Target, a cysteine protease from Coemansia (possibly a single domain of it): MFSRFKLKIGLDCPFTVASIAREGAGMRLRELHGQWTPNTDCAGGPVDQCYSRNPRFLVRTDQETTVFARLQTPHTDNLPLINVSVFAFDDAVLGEMCASSGSYTNSPQGVATRSTAIGKSGPAEYLVVASTWDHDVDASFVLYFYSEHSVDITPLF

Starting binder, a nanobody of 121 residues: QVQLVESGGGLVQAGGSLRLSCAASGFLLSRYNSHWYRQAPGKEREWVAAIPYFGSSTHYADSVKGRFTISRDNAKNTVYLQMNSLKPEDTAVYYCNVTRITYTRDDENYWGQGTQVTVSS

In silico complex, binder last:
Amino acid sequence: MFSRFKLKIGLDCPFTVASIAREGAGMRLRELHGQWTPNTDCAGGPVDQCYSRNPRFLVRTDQETTVFARLQTPHTDNLPLINVSVFAFDDAVLGEMCASSGSYTNSPQGVATRSTAIGKSGPAEYLVVASTWDHDVDASFVLYFYSEHSVDITPLF
Amino acid sequence: QVQLVESGGGLVQAGGSLRLSCAASGFLLSRYNSHWYRQAPGKEREWVAAIPYFGSSTHYADSVKGRFTISRDNAKNTVYLQMNSLKPEDTAVYYCNVTRITYTRDDENYWGQGTQVTVSS
């Protein structure tokens, strides 16, 4: 029972693997992996005291670029409620939220941000945060980060 | 010089309303997540409501959902808690708390001194 995608393909699912590929056509793609573990106590949105413990990726730009991100949990039987958000990152402090997938959802396609431009004022740092709504989630994730121009990406976890 | 000052507490009859204010000085409240907590005598301090520094989402404990509303006025550097349909169980000292999300060891975290709310039957 290792081909769960095959059981779902072609049955009223508008957001398939093929849809993900078309979504990013013509952009650079970075496929990044991580996990939530019970030891991190990952929870909710930015107002939760544990939010800073969620996995995150430092993105450095050297020019303005359009970006968007998709977060999925392809190896999880019980899909967690998840969110992906992009913040300005200034001197280790989260700043303006540049993009977000919005409400926490457990969609099979995962969650995605809208396209947004970053790096408008020259070289800058941003933080991409992959978060769960519930505490004590044990799941692996894949982050698909799309950008018009090359960026540097460093996991910070 | 950094200060949070709560006001607007007092004695009110059950079913009544109060509006708490938390005025910040020495820093810009628009850059901080804002919270209200409360502590009844003999009980642990409990979280009541929160509003993040970005967007307009608001979050509430189940015990106050639908009755309390958190809001922020950045021009006045003040966060509010509108409390409606008050119950005797809402009697507590209410505390304003602000935090900033940071990845250094020194989170910016400030507390007010609290304001007493007493709801009589």

Numbering runs sequentially along each chain, without an antibody scheme. All structures and effects described here are computed predictions, plausible but untested by experiment.

At the starting site, the nanobody's CDR1 and CDR2 met a target loop at Pro46 and Val47, with CDR2 also reaching target Phe87, Gly95 and Met97. CDR3 lay along target residues Ala92 to Leu94, near a short helix carrying Tyr51 and Ser52. Each variant was compared with the template, the best design up to that point.

## Variant 1

Pro52Ile/Tyr53Phe/Tyr103Arg changed three contact residues. Pro52 had touched target Val47, Tyr53 had hydrogen-bonded to the target backbone at Leu94 and Gly95, and Tyr103 had rested against target Ser52, Arg56, Phe89, Leu94 and Leu127. Predicted affinity was lower. The model could not place this variant reliably, so the cause remained open.

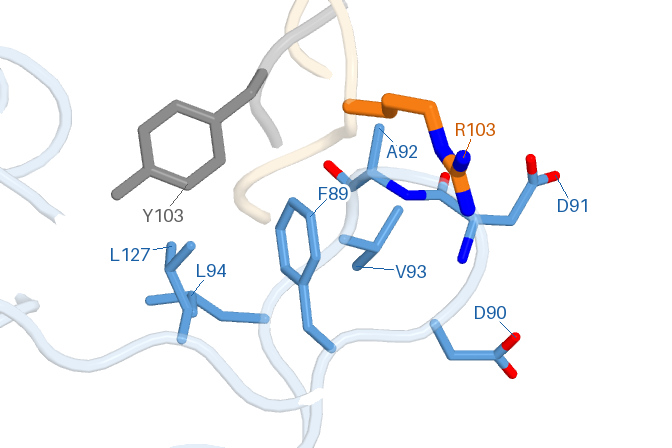
Tyr103Arg, laid onto the earlier pose near target Phe89, Leu94 and Leu127, with the old side chain gray, the new one orange and target residues blue. Each close-up shows one of several predicted models, with close polar atoms joined by dashes; only those that persist from model to model count as bonds in the text.

## Variant 2

In Phe54Asp/Ile101Leu/Thr102Val, Phe54 had contacted target Pro46, Phe87 and Met97, Ile101 target Tyr51 and Leu94, and Thr102 the backbone of target Ala92. The swaps were predicted to destabilize the complex greatly. No dependable pose emerged. Putting a charged aspartate against a nonpolar patch was a plausible cost, though it was not tested alone.

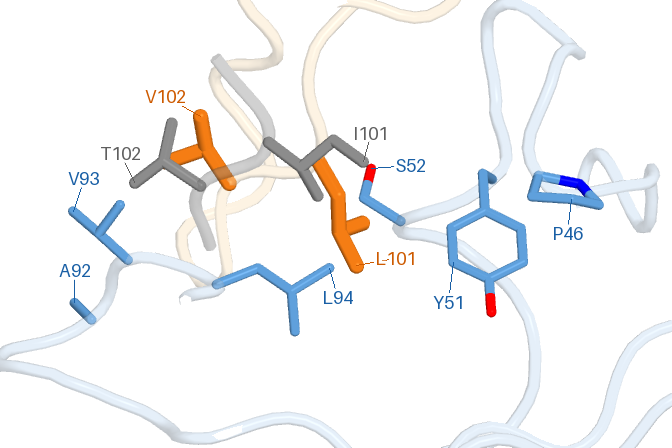
Ile101Leu/Thr102Val near target Tyr51, Ala92 and Leu94.

## Variant 3

Pro52Ile/Asp107Asn replaced the proline touching target Val47 and an aspartate with no lasting contact. This variant outperformed in silico and became the template. Ile52 reached both Pro46 and Val47 of the target, while Asn107 stayed free. Binder Trp47 also met target Val47, and binder Thr99 and Asn109 engaged target Gln49. The branched side chain may have covered the nonpolar loop better.

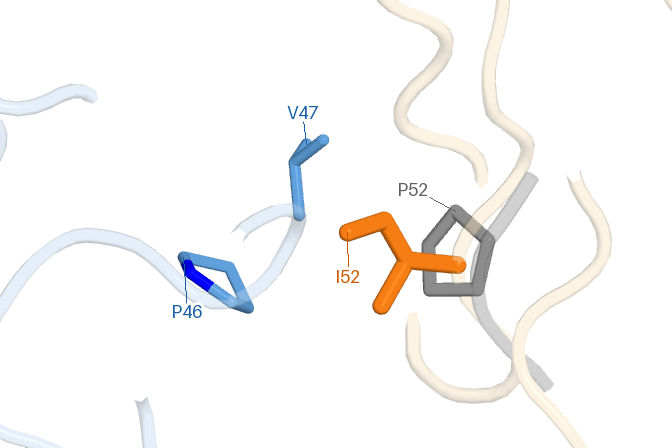
Pro52Ile beside target Pro46 and Val47.

## Variant 4

Asn33Trp/Tyr103Thr removed an asparagine bonded to the backbone of target Pro46 and the ring lying against target Phe89 and Leu127. The predicted effect was strongly negative, and the binding position became uncertain. Tryptophan may have crowded the loop, or threonine may have left too much surface uncovered.

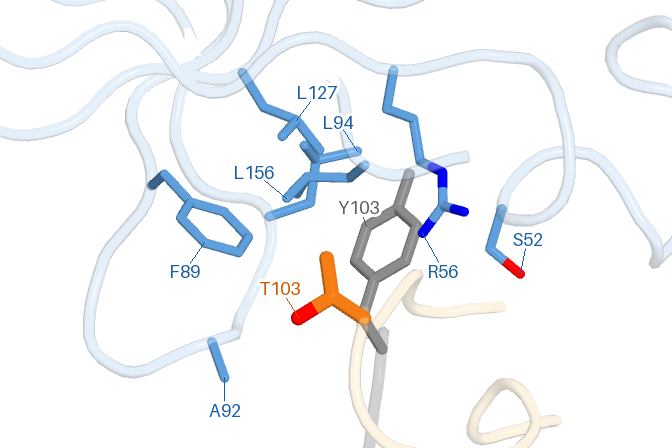
Tyr103Thr near target Arg56, Phe89 and Leu127.

## Variant 5

Ser30Asp/Phe54Trp changed a serine without a stable partner and the ring on target Pro46, Phe87 and Met97. Predicted affinity rose, and both swaps were kept. Trp54 held those contacts and added target Tyr51, while Asp30 found no partner. The larger ring probably filled this hydrophobic patch more completely, although neighboring contacts changed too.

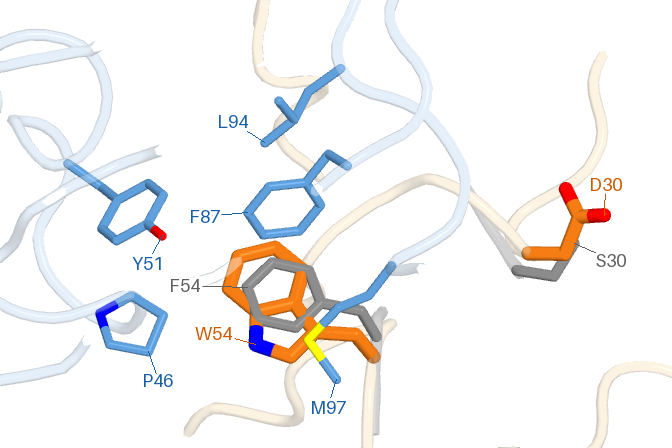
Ser30Asp/Phe54Trp with target Pro46, Tyr51, Phe87 and Met97.

## Variant 6

Before Asn33Asp/Arg100Val, Asn33 had bonded to the backbone of target Pro46, and Arg100 had leaned on target Val93. The variant underperformed badly in silico, with no trustworthy pose. Aspartate cannot donate a side-chain hydrogen bond as asparagine does, and valine lacks arginine's reach, so either might have mattered.

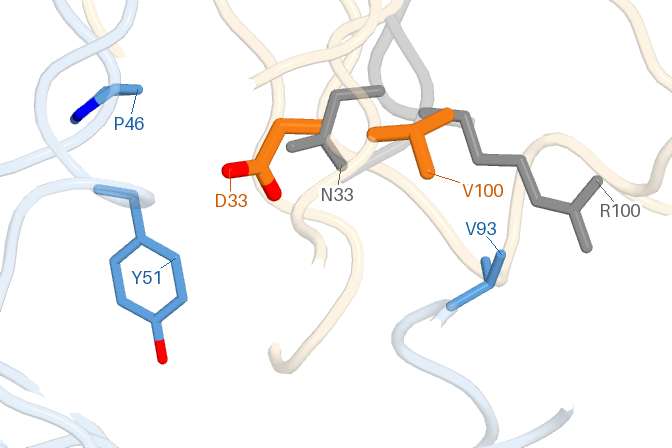
Asn33Asp/Arg100Val near target Pro46, Tyr51 and Val93.

## Variant 7

Tyr103Arg alone replaced the ring contacting target Ser52, Arg56, Phe89, Leu94 and Leu127. It was predicted to destabilize the complex. Arg103 still touched target Phe89 and formed a salt bridge with Glu125, but it left both leucines and approached the positive Arg60. In this template, the salt bridge apparently did not repay the lost packing and nearby like charge.

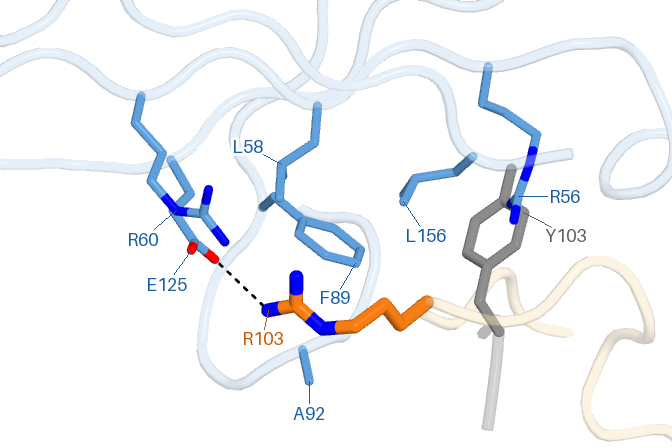
Tyr103Arg among target Arg60, Phe89 and Glu125.

## Variant 8

Tyr53Phe/Ser56Gly/Thr104Ser altered a tyrosine bonded to the backbone of target Gly95, a serine with no regular contact, and a threonine grazing target Ala92. The predicted effect was positive, giving a new template. Phe53 stayed on target Gly95, so the hydroxyl seemed dispensable. The pose shifted, and the backbone of binder residues 102 to 104 hydrogen-bonded to target Arg56. That rearrangement may explain the gain, but no swap could be singled out.

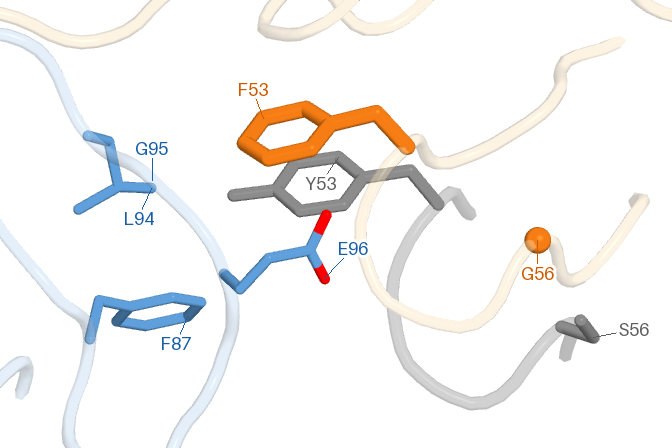
Tyr53Phe/Ser56Gly near target Leu94, Gly95 and Glu96.

## Variant 9

Ile101Val/Tyr103Trp changed the isoleucine on target Tyr51, Ser52 and Leu94 and the tyrosine now on target Phe89, Ala92 and Leu156. Predicted affinity was much lower. Val101 kept the same partners and Trp103 packed broadly, but the CDR3 backbone lost its bonds to target Arg56. The bulkier ring may have displaced the loop, or the shorter valine may have fitted more loosely.

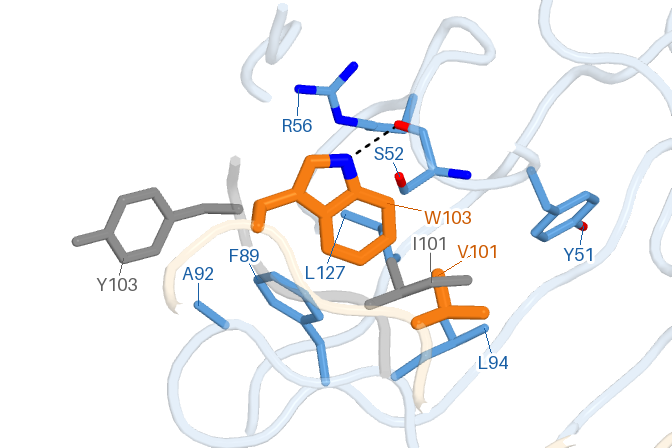
Ile101Val/Tyr103Trp near target Tyr51, Arg56, Phe89 and Leu94.

## Variant 10

Tyr103Arg was tried alone in the shifted pose, where tyrosine touched target Phe89, Ala92 and Leu156 and bonded through its backbone to Arg56. It underperformed in silico. Arg103 retained target Phe89 and Leu156 but sat near Arg60 without a salt bridge, and binder Asn107 lost two partners. Uncompensated repulsion could have contributed.

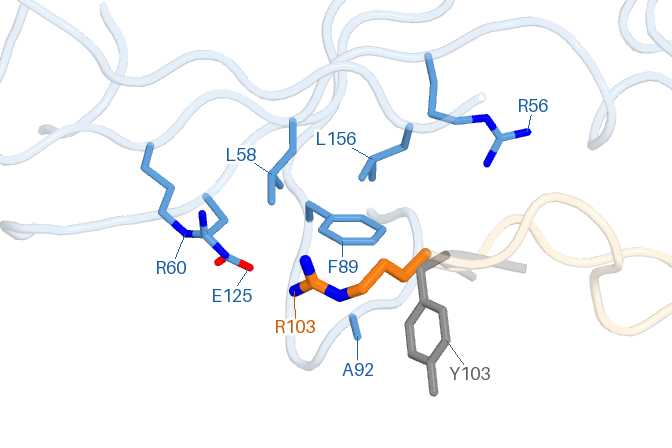
Tyr103Arg with target Arg60, Phe89 and Leu156.

## Variant 11

Arg31Asn/Gly55Ala/Tyr103Arg/Ser104Pro touched all three CDRs. Arg31 had bonded to the target backbone at Asp90 and Val93, Gly55 had brushed target Glu96, and the backbones of Tyr103 and Ser104 had held target Arg56. A large destabilization was predicted, and the pose was unresolved. Proline restricts the backbone and might have distorted CDR3, but four swaps left the cause unclear.

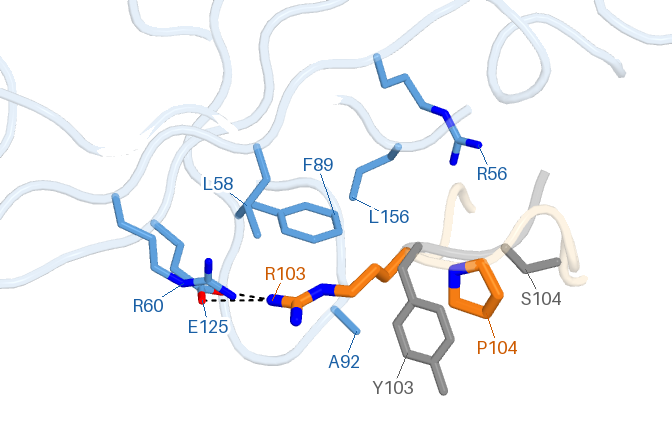
Tyr103Arg/Ser104Pro near target Arg56, Arg60 and Phe89.

## Variant 12

Trp54Phe/Tyr103Arg replaced the tryptophan spanning target Pro46, Tyr51, Phe87, Leu94 and Met97 and the tyrosine on target Phe89. The predicted effect was negative. Phe54 no longer reached target Tyr51 or Leu94, and Arg103 lay near target Arg60 with its packing gone. Both positions covered less nonpolar surface, a likely source of the loss.

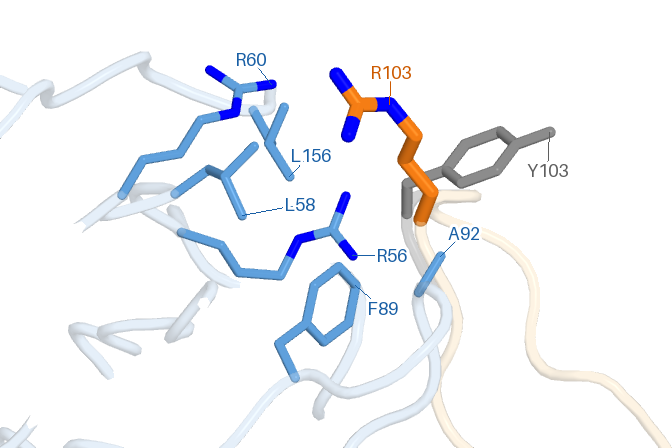
Tyr103Arg near target Arg56, Arg60 and Phe89.

## Variant 13

In Phe53Met/Tyr103Phe/Ser104Asn/Asp106Ser, Phe53 had covered target Gly95, Tyr103 and Ser104 had engaged target Arg56, and Asp106 had formed a salt bridge with target Arg53. Predicted affinity fell sharply. The model gave no reliable arrangement to inspect, though removing the charge pair was one possible cause.

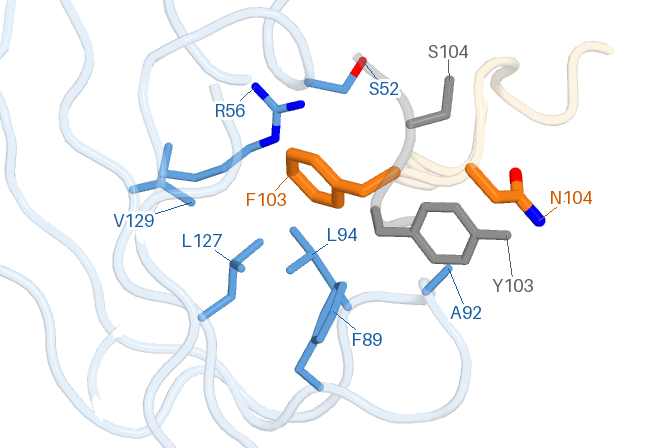
Tyr103Phe/Ser104Asn near target Ser52, Arg56 and Phe89.

## Variant 14

Tyr103Asn/Arg105Val replaced the tyrosine on target Phe89, Ala92 and Leu156 and an arginine that paired with target Asp41 and touched Phe157. The pair underperformed in silico. Asn103 kept target Phe89 and Ala92, but Val105 made only glancing contacts, and binder Thr102 released target Arg56. The shorter side chains probably could not span this edge of the site.

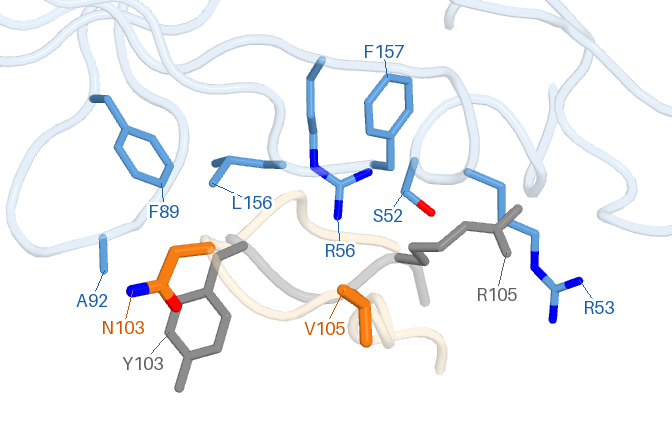
Tyr103Asn/Arg105Val near target Arg56, Phe89 and Phe157.

## Variant 15

Gly55Asp changed a glycine that only skimmed target Glu96. The swap was predicted to stabilize the complex and was carried forward. Asp55 had no lasting target contact, although binder Phe53 gained target Leu94. An indirect effect on CDR2's shape was possible, but the contacts did not establish a reason.

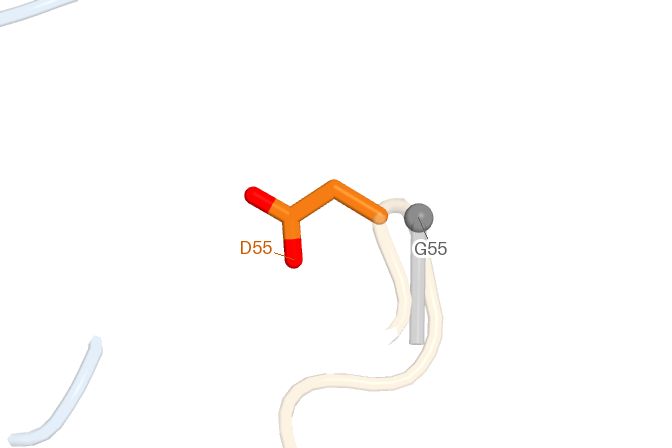
Gly55Asp, with no target residue close enough to be drawn.

## Variant 16

Leu28Thr/Asn33Leu/Tyr103Arg/Ser104Met changed a leucine without a stable contact, an asparagine now scarcely reaching target Pro46, a tyrosine touching target Phe89 and bonding to Glu125, and a serine whose backbone held target Arg56. Predicted affinity was higher, and all four swaps were kept.

Leu33 nestled against target Pro46 and Tyr51, and binder His35 gained contacts along target residues 46 to 48. Arg103 paired with target Glu125, still near Arg60, while Thr28 and Met104 touched little or nothing. Since Tyr103Arg alone had been unfavorable twice, once with that same salt bridge, the gain may have come from elsewhere, plausibly Leu33.

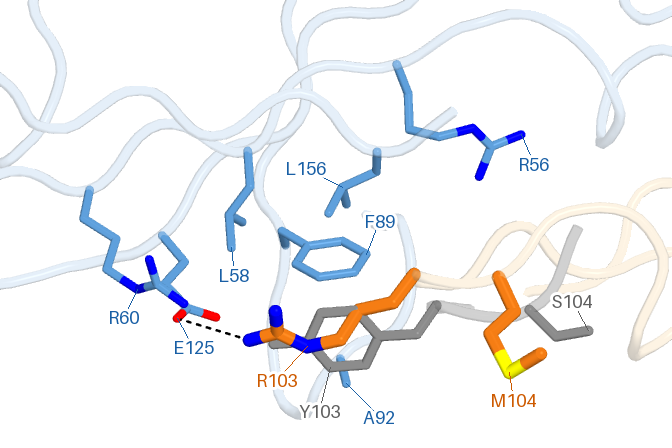
Tyr103Arg/Ser104Met among target Arg56, Arg60, Phe89 and Glu125.

## The resulting design

Variant 16 was the best overall. It far outperformed the starting nanobody in silico, and its interface was modelled with confidence.

Final sequence: QVQLVESGGGLVQAGGSLRLSCAASGFTLDRYLSHWYRQAPGKEREWVAAIIFWDGSTHYADSVKGRFTISRDNAKNTVYLQMNSLKPEDTAVYYCNVTRITRMRDNENYWGQGTQVTVSS

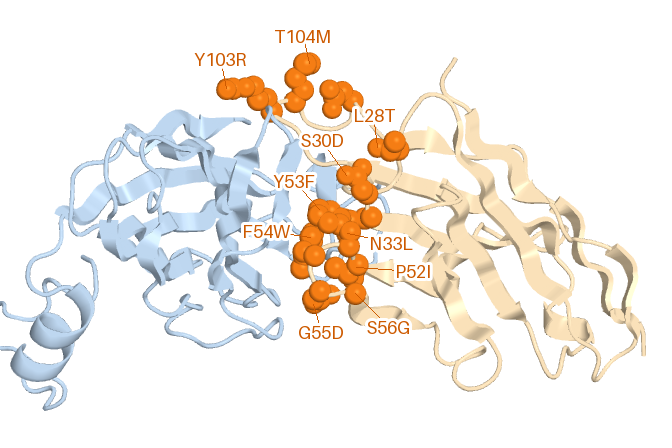
The final complex, target pale blue and binder pale orange, with side chains that differ from the start as orange spheres.

## What this target wants

The predictions favored hydrophobic coverage of target Pro46, Val47, Tyr51, Phe87, Leu94 and Met97. The nanobody supplied it with aliphatic side chains at 33, 52 and 101, phenylalanine at 53 and tryptophan at 54. Most swaps came in groups, so these individual preferences remained inferences.

Polar contacts bordered this core. Binder His35, Tyr37 and Asn109 hydrogen-bonded along target residues 46 to 49, the CDR3 backbone held target Leu94 and Arg56, and an acidic residue at 106 complemented target Arg53. Long side chains at 100 and 105 reached target Val93 and Phe157, respectively. At 103, beside target Phe89, tyrosine was the better-supported choice, with arginine tolerated in one combination.

The predictions argued against combinations that put charge into the hydrophobic core, shrank the side chains at 54, 101 or 105, placed tryptophan at 33 or 103, or loosened CDR3's hold on target Arg56 without a gain elsewhere.